Biochemist: Our target is an ankyrin repeat domain-containing protein from an unclassified Wolbachia, possibly just one domain of it. The binder is an antibody Fv.

Target sequence: MNRFVTPQYFYRLINFRDQSSESTLLHQAVISNNTDAIEALLKYGANPLLKNKEGNIPLDLAQGNAREALIQSMKDQAQSKKKKVLDVIV

Starting design: VH: QVQLQESGPGLVKPSETLSLTCTVSGYTIDYDYYWGWIRQPPGKGLEWIGSILSSEYIRYNPSLKTRVTISVDTSKNQFSLKLSSVTAADTAVYYCARGKPRIGSSSPGAGVDFDIWGQGTMVTVSS VL: QSALTQPPSASGSPGQSVTISCTGTSSDIGRYNYVSWYQQHPGKAPKLMIYEVSKRPSGVPDRFSGSKSGNTASLTVSGLQAEDEADYYCSSRVLGSSVVFGGGTKLTVL

Predicted structure:
């Protein structure tokens, strides 16, 4: 995270949906096949379940290496959420 | 050699919940495919019920959305359908199917088609 | 809940060609190139015959072909054979990513 940007502003920016297409930065990173951007965006709180105007989430548009990277990052994020829930309950 | 097999009660009483499970073999359920439920009343056409990509990304037929729950259990390699408050109109053959995502070069998004189907299971809603 | 309109029946003699139509709207067939066709024999599960308007899965004979124009998709079965007697369903993506099926067409081989 950029140390000169507040977490709240950063989350608004990273999940901002273009007014025309309703695409996020994550949709764009997927279309560009940019695996480094995909991993960074997810690490910093990009929501992989936001639909664009066509009703597609980023994974719907992902092919090849971008798709594999997105799937792996989503699995890692889901596993981290499970661990946090278990730690609170136990 | 991917195979899908529906299982569950063949008879359900009105107002109760229809519950079915699809067991997937030859492929591990993950984020690569949509896992769908389609039904067909006797002598009638196909109706898409819904599809699940992951526990957080589920799409439902709007006409059924208030009564339908689809879930996945990755530890058992299964996905499931619950349809609440059933009536005789819910009597049908129920299919599970694997939905392959497609991205066409000349289309403004992605599509899904069902490339592998279970054999179907008849569910009758009757007193 | 948009539905795709198919004729309820179609027929042809062995060796002839038959075309089955599937009419939708500018929000499904007219918008997207994600039309699929499924063949279903009595008591059997549907089988994918055509995807992305005109593409065939491996193992589907080339006498099955698909096309679309405007809001109408078409499945053409040429060189009709007895085993082609079945029900045929089209499907399409809808704006917002739902899937809809047509009402089905019973193809009879005379």
């Amino acid at each position: 995270m950029n140390r000169f940007v507040t977490p709240q502003y950063f989350y608004r920016l990273i999940n901002f949906r273009d007014q025309s297409s309703e695409s996020t930065l994550l949709h764009q990173a997927v279309i560009s096949n940019n695996t480094d951007a995909i991993e960074a965006l997810l690490k910093y709180g990009a929501n992989p379940l936001l639909k664009n105007k066509e009703g597609n989430i980023p994974l719907d548009l992902a092919q090849g290496n971008a798709r594999e990277a997105l799937i792996q990052s989503m699995k890692d994020q889901a596993q981290s959420k499970k661990k946090k829930v278990l730690d609170v309950i136990v | 050699q991917v195979q899908l097999q529906e299982s569950g009660p063949g008879l359900v009483k009105p107002s109760e919940t229809l519950s079915l499970t699809c067991t997937v073999s030859g492929y591990t359920i993950d984020y690569d495919y949509y896992w769908g439920w389609i039904r067909q009343p006797p002598g009638k056409g196909l109706e898409w019920i819904g599809s699940i990509l992951s526990s957080e990304y589920i799409r439902y037929n709007p006409s059924l959305k208030t009564r339908v729950t689809i879930s996945v259990d990755t530890s058992k390699n299964q996905f499931s359908l619950k349809l609440s408050s059933v009536t005789a109109a819910d009597t049908a053959v129920y299919y599970c199917a694997r939905g392959k995502p497609r991205i066409g070069s000349s289309s403004p998004g992605a599509g899904v088609d069902f490339d592998i189907w279970g054999q179907g299971t008849m569910v009758t809603v009757s007193s | 809940q948009s539905a795709l309109t198919q004729p309820p029946s179609a027929s042809g003699s062995p060796g002839q060609s038959v075309t089955i139509s599937c009419t939708g709207t500018s929000s499904d067939i007219g918008r997207y190139n994600y039309v699929s066709w499924y063949q279903q024999h009595p008591g059997k599960a549907p089988k994918l015959m055509i995807y992305e308007v005109s593409k065939r899965p491996s193992g589907v004979p080339d006498r099955f072909s698909g096309s679309k124009s405007g809001n109408t998709a078409s499945l053409t079965v040429s060189g009709l054979q007895a085993e082609d007697e079945a029900d045929y369903y089209c499907s399409s993506r809808v704006l917002g990513s739902s899937v809809v099926f047509g009402g089905g067409t019973k193809l009879t081989v005379l």

What does the site look like?

Structural biologist: Every structure and binding outcome here is computed, not measured in a laboratory. The site combines a target loop carrying Leu49, Lys51, Glu54, Gly55, Asn56 and Ile57 with helical residues including Leu59, Asp60, Arg67, Met74 and Lys75. The binder's heavy chain, HC, spans both parts, while its light chain, LC, meets the loop. Numbering runs sequentially along each chain.

Biochemist: The first round puts glutamate in place of HC Ser55, in CDR-H2. What happens?

Structural biologist: It is predicted to be tolerated, with essentially no change. Neither residue makes a lasting contact with the target, so the added charge has no evident partner. The starting sequence remains the working design.

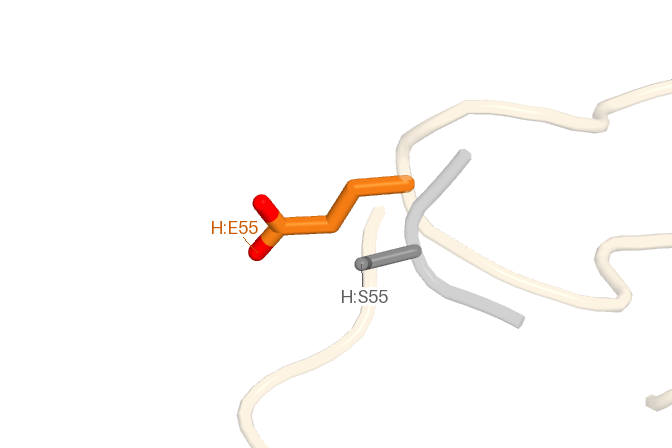
Glutamate (orange) in place of HC Ser55 (gray), with target residues, blue in other close-ups, too distant to be drawn. Only one of the repeated predictions is pictured each time, with dashes for its possible hydrogen bonds; some don't hold up in repeat predictions, and the text doesn't count them.

Biochemist: What about glutamate in place of HC Arg59, in CDR-H2, with serine in place of HC Gly104, in CDR-H3?

Structural biologist: The pair comes out ahead in the prediction and joins the working design. HC Arg59 lies against target Lys51, positive beside positive, whereas glutamate forms a salt bridge with it. Position 104 has no steady contact either way, and LC Ser97 loses its hydrogen bond to the target's Gly55 backbone. Turning repulsion into attraction is a plausible explanation, though this round doesn't separate the substitutions.

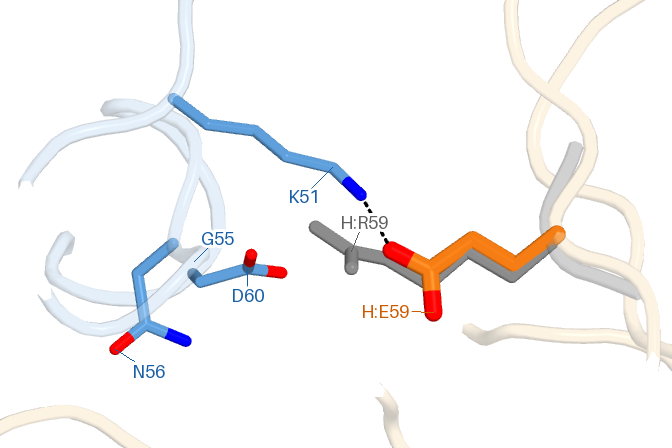
Glutamate in place of HC Arg59, with target Lys51, Gly55, Asn56 and Asp60.

Biochemist: And threonine in place of HC Tyr57, in CDR-H2?

Structural biologist: That is predicted to be severely damaging. The tyrosine rests against target Leu49, Lys51 and Ile57, a surface threonine is probably too short to cover. The variant has no reliably modelled binding position.

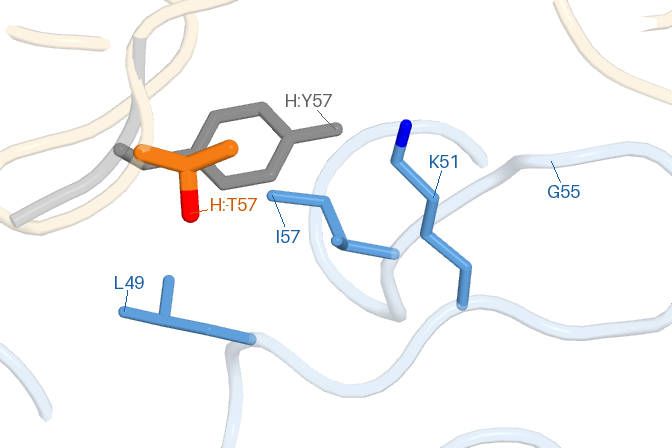
Threonine in place of HC Tyr57, overlaid on the earlier pose, with target Leu49, Lys51 and Ile57.

Biochemist: How does alanine in place of HC Pro101, in CDR-H3, fare?

Structural biologist: It comes out far behind in the prediction. The proline only grazes target Arg67, yet without it the complex's arrangement becomes uncertain. Contacts don't explain this; perhaps the rigid ring holds the loop in shape.

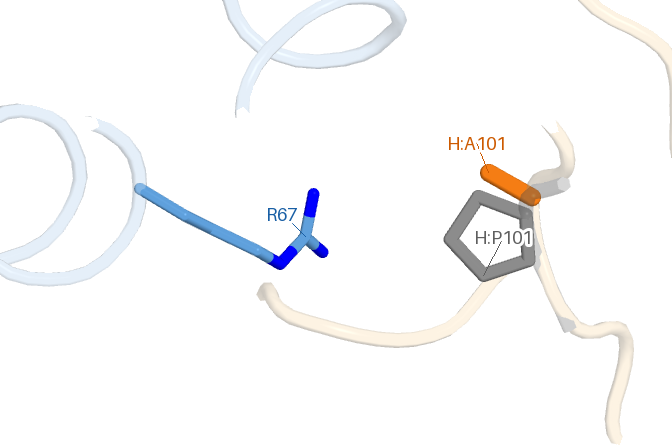
Alanine in place of HC Pro101, overlaid on the earlier pose, with target Arg67.

Biochemist: Next is threonine in place of HC Ile58, in CDR-H2, with proline in place of LC Ser97, in CDR-L3.

Structural biologist: Together they are predicted to improve binding greatly, and both enter the working design. Neither position holds a steady target contact before or after, so the contacts offer no explanation. An effect on loop shape is possible, but neither substitution can take the credit alone.

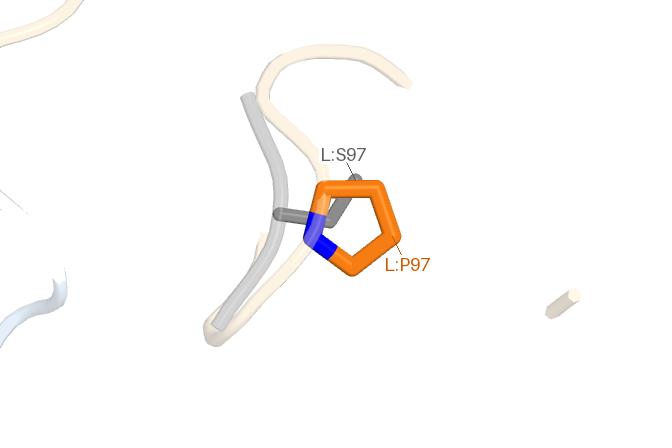
Proline in place of LC Ser97, with no target residue near enough to draw.

Biochemist: What of methionine in place of HC Asp32, in CDR-H1, with leucine in place of HC Glu56, in CDR-H2?

Structural biologist: That gives a poorer predicted binder. Methionine keeps the backbone hydrogen bond to target Arg67 and adds packing against Arg67 and Ile71. Leucine brushes target Leu49 and Met74, where glutamate brushes Leu49 and Lys81. Meanwhile HC Tyr31 loses its packing against target Met74, and HC Tyr57 against Leu49. Those losses, or removing negative charges near basic residues, may outweigh the gain.

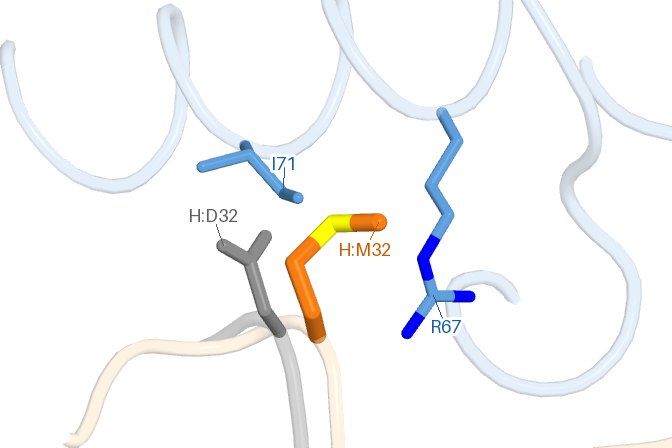
Methionine in place of HC Asp32, with target Arg67 and Ile71.

Biochemist: And tryptophan in place of HC Asp30, in CDR-H1, plus leucine in place of HC Gly109, in CDR-H3?

Structural biologist: They are predicted to destabilize the complex badly, leaving no trustworthy pose. In the working design, the aspartate forms a salt bridge with target Lys75, and the glycine skims Glu54, Asn56 and Leu61. Lost charge pairing, crowding at the glycine, or both could be responsible.

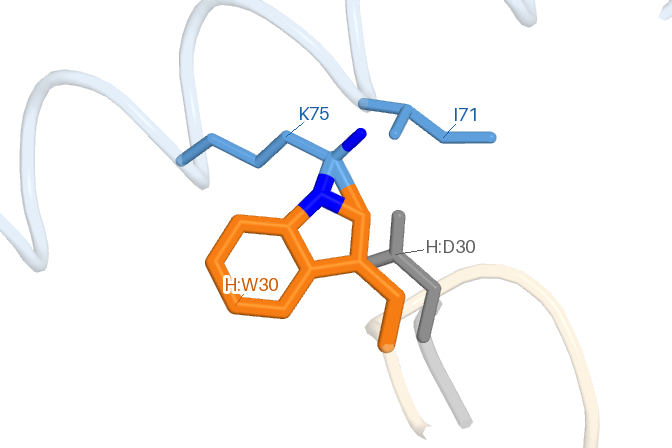
Tryptophan in place of HC Asp30, with target Ile71 and Lys75.

Biochemist: What does leucine in place of HC Ala110, in CDR-H3, do?

Structural biologist: It is predicted to impair binding sharply. The alanine tucks against target Asp60 while its backbone hydrogen-bonds to Asn56. With leucine the binder cannot be placed reliably, suggesting too little room for a branched side chain.

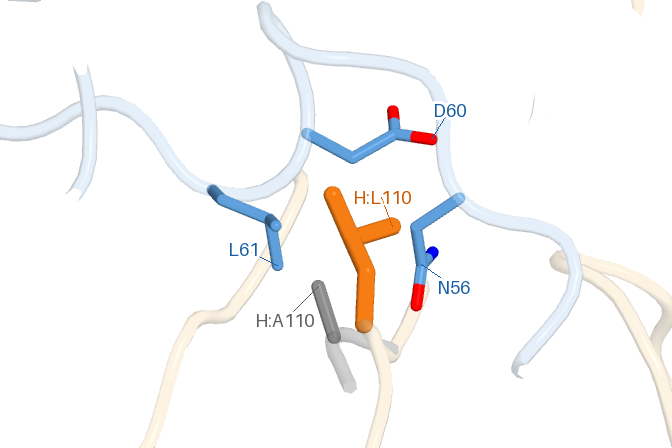
Leucine in place of HC Ala110, overlaid on the earlier pose, with target Asn56, Asp60 and Leu61.

Biochemist: This round returns to glutamate in place of HC Ser55. How does it do on the current working design?

Structural biologist: Now it is predicted to be advantageous, and it is kept. Serine has no steady contact, while glutamate just reaches target Lys82. Loose electrostatic attraction may help, though so light a contact explains little. Given the neutral first round, the benefit seems to depend on the substitutions adopted since.

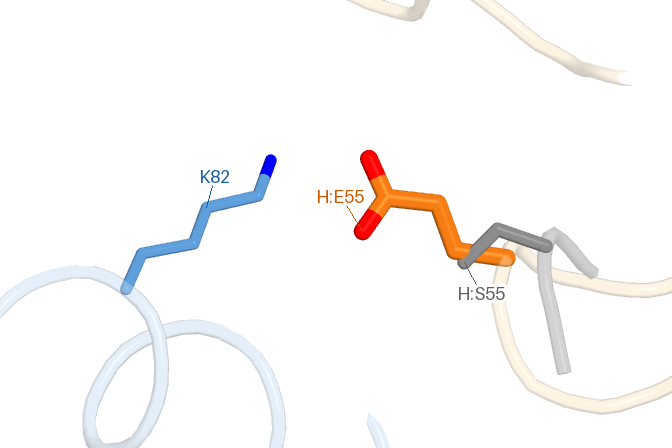
Glutamate in place of HC Ser55, with target Lys82.

Biochemist: How about phenylalanine in place of HC Tyr57?

Structural biologist: It makes a much poorer predicted binder. The ring still lies against target Leu49, Lys51 and Ile57, and LC Leu95 merely shifts its packing from target Gly55 to Glu54, which hardly explains the drop. Both threonine and phenylalanine fall short, so the ring and its hydroxyl seem to be needed together.

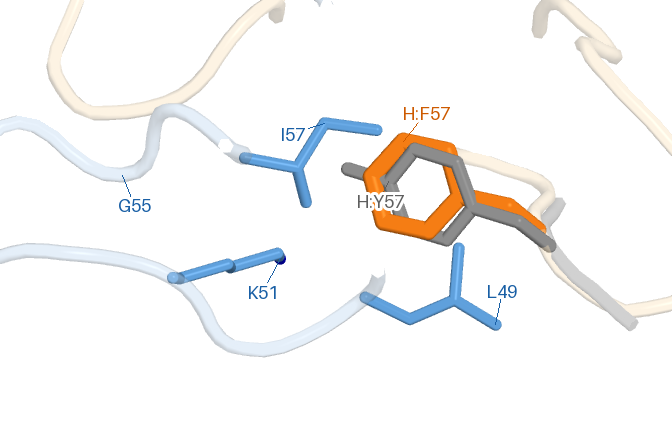
Phenylalanine in place of HC Tyr57, with target Leu49, Lys51 and Ile57.

Biochemist: Then comes asparagine in place of HC Leu53, in CDR-H2, with aspartate in place of LC Arg93, in CDR-L3.

Structural biologist: That combination is predicted to be highly damaging, with no dependable pose. The leucine makes hydrophobic contact with target Leu59, which polar asparagine should suit less well. The arginine hydrogen-bonds to target Asn56 and the Glu54 backbone; aspartate is shorter, lacks those donors and could repel Glu54. Either change might be enough.

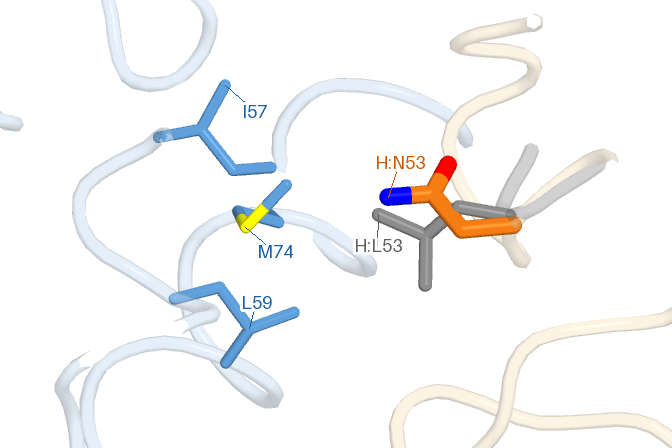
Asparagine in place of HC Leu53, overlaid on the earlier pose, with target Ile57, Leu59 and Met74.

Biochemist: What happens with isoleucine in place of HC Thr58 and arginine in place of HC Glu59, restoring the starting residues?

Structural biologist: The variant comes out far behind in the prediction. The salt bridge to target Lys51 disappears, and arginine only grazes Gly55. Bridges from HC Asp32 to target Arg67 and HC Glu56 to Lys81 also go. HC Asp30 gains a bridge to target Lys75, and HC Glu56 and Ile103 gain packing against Leu49 and Ala62 respectively, apparently without compensating. This fits a preference for glutamate at HC position 59, although position 58 changes too.

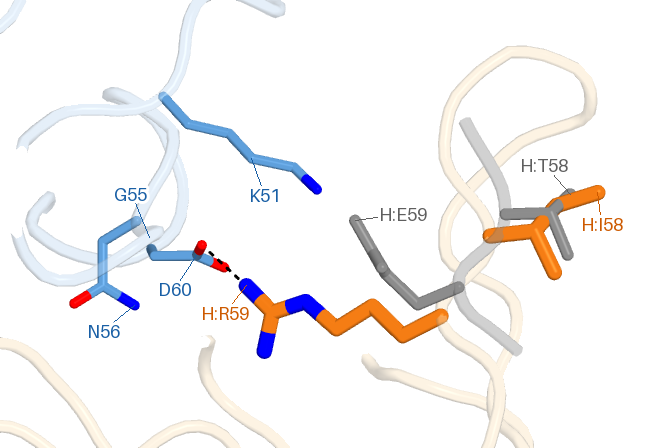
Arginine in place of HC Glu59 and isoleucine in place of HC Thr58, with target Lys51 and Gly55.

Biochemist: And serine in place of LC Gly96, in CDR-L3?

Structural biologist: It is predicted to impair binding. Glycine makes a backbone-to-backbone hydrogen bond with target Glu54, whereas serine only brushes that area. HC Asp32 also loses its bridge to target Arg67, and HC Ala110 its hydrogen bond to Asn56. Glycine may permit a backbone shape that a side chain disfavors.

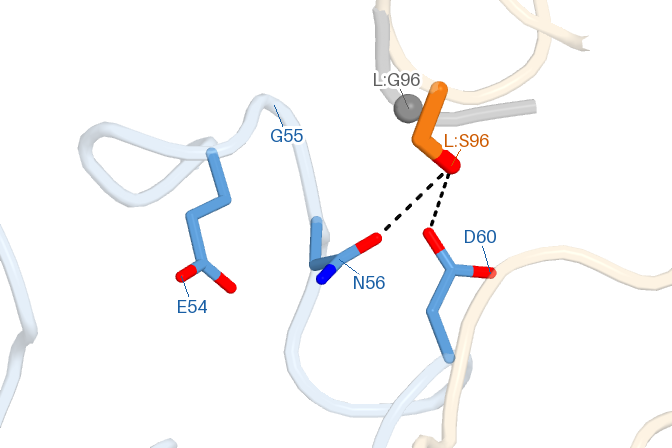
Serine in place of LC Gly96, with target Glu54, Gly55, Asn56 and Asp60.

Biochemist: What about aspartate in place of HC Glu59, with arginine in place of LC Gly96?

Structural biologist: They are predicted to destabilize the complex strongly. Aspartate keeps the charge but loses the bridge to target Lys51, perhaps because it is shorter. Arginine trades the backbone hydrogen bond with target Glu54 for glancing contact with Lys51 and Glu54. LC Tyr32 and Leu95 also stop packing against target Glu54 and Gly55 respectively. Each substitution's share is unclear.

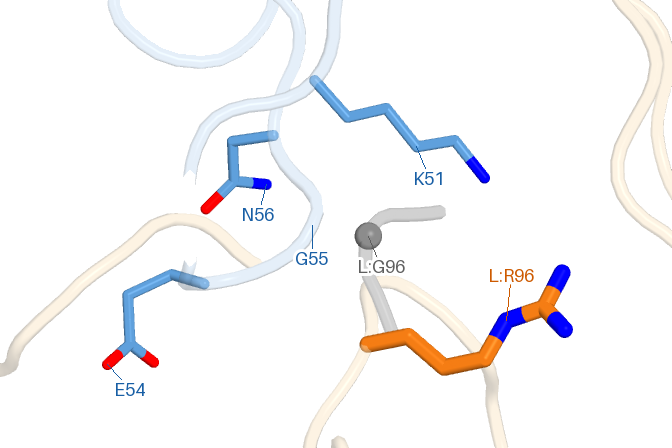
Arginine in place of LC Gly96, with target Lys51, Glu54, Gly55 and Asn56.

Biochemist: How does threonine in place of LC Pro97 compare?

Structural biologist: It comes out behind in the prediction. In this working design, proline lightly touches target Gly55, Asn56 and Asp60; threonine grazes only Asp60. LC Arg93 gains a salt bridge to target Glu54, while HC Asp32 loses its bridge to Arg67. Proline may matter mainly by restraining the loop.

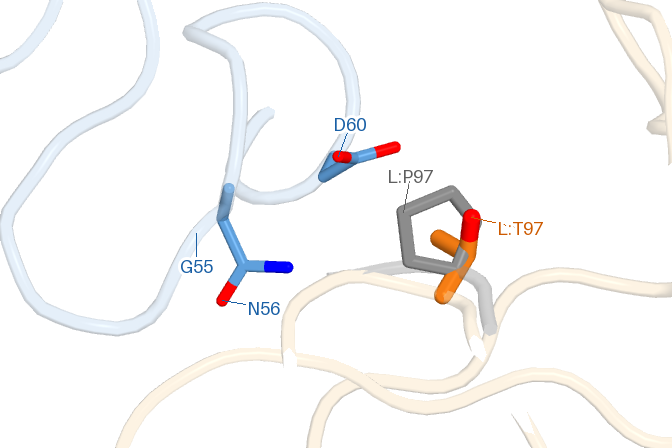
Threonine in place of LC Pro97, with target Gly55, Asn56 and Asp60.

Biochemist: And lysine in place of HC Gly109, with tryptophan in place of LC Gly96?

Structural biologist: That is a far poorer predicted binder. Lysine gains a hydrogen bond to the target's Glu54 backbone, but tryptophan loses glycine's bond there and finds no steady contact. HC Glu59 loses its bridge to target Lys51, and LC Arg93 its hydrogen bonds to Glu54 and Asn56. Bulk at either position may disturb the fit around the target loop.

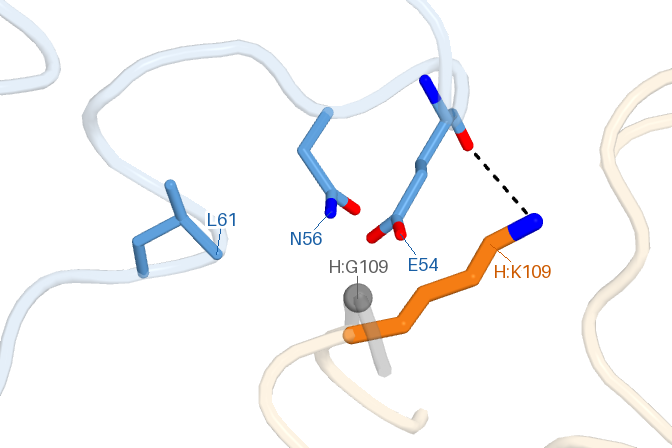
Lysine in place of HC Gly109, with target Glu54, Asn56 and Leu61.

Biochemist: Which design is best overall?

Structural biologist: The working design from round nine, carrying HC Glu55, Thr58, Glu59 and Ser104 and LC Pro97. It comes out far ahead of the start in the prediction, with a confidently modelled interface.

Final design: VH: QVQLQESGPGLVKPSETLSLTCTVSGYTIDYDYYWGWIRQPPGKGLEWIGSILSEEYTEYNPSLKTRVTISVDTSKNQFSLKLSSVTAADTAVYYCARGKPRISSSSPGAGVDFDIWGQGTMVTVSS VL: QSALTQPPSASGSPGQSVTISCTGTSSDIGRYNYVSWYQQHPGKAPKLMIYEVSKRPSGVPDRFSGSKSGNTASLTVSGLQAEDEADYYCSSRVLGPSVVFGGGTKLTVL

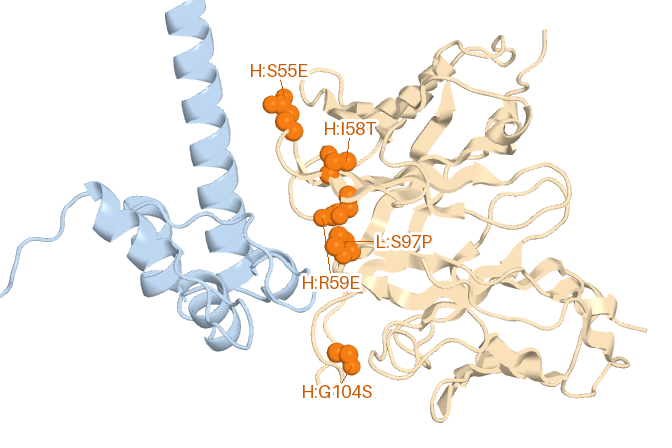
The final complex, with the target pale blue, the binder pale orange and side chains that differ from the start as orange spheres.

Biochemist: So what does this target want from a binder?

Structural biologist: The predictions favor acidic side chains facing its basic ones: HC Glu59 at target Lys51, HC Asp32 at Arg67, HC Glu56 at Lys81 and, depending on context, HC Glu55 near Lys82. They favor tyrosine at HC position 57, small alanine at HC 110, glycine at LC 96, and prolines at HC 101 and LC 97.

The modelled interface also rests on contacts not tested individually. HC Tyr31, Leu53 and Ile103 supply aromatic and aliphatic packing, HC Tyr34 hydrogen-bonds to target Asp60, and LC Arg31, Tyr32 and Arg93 hold target Glu54 through charge and hydrogen bonds.

The predictions argue against positive charge facing target Lys51, and against bulk at HC 110, LC 96 and possibly HC 109. Even a conservative change, such as removing the hydroxyl of HC Tyr57, can carry a large predicted cost.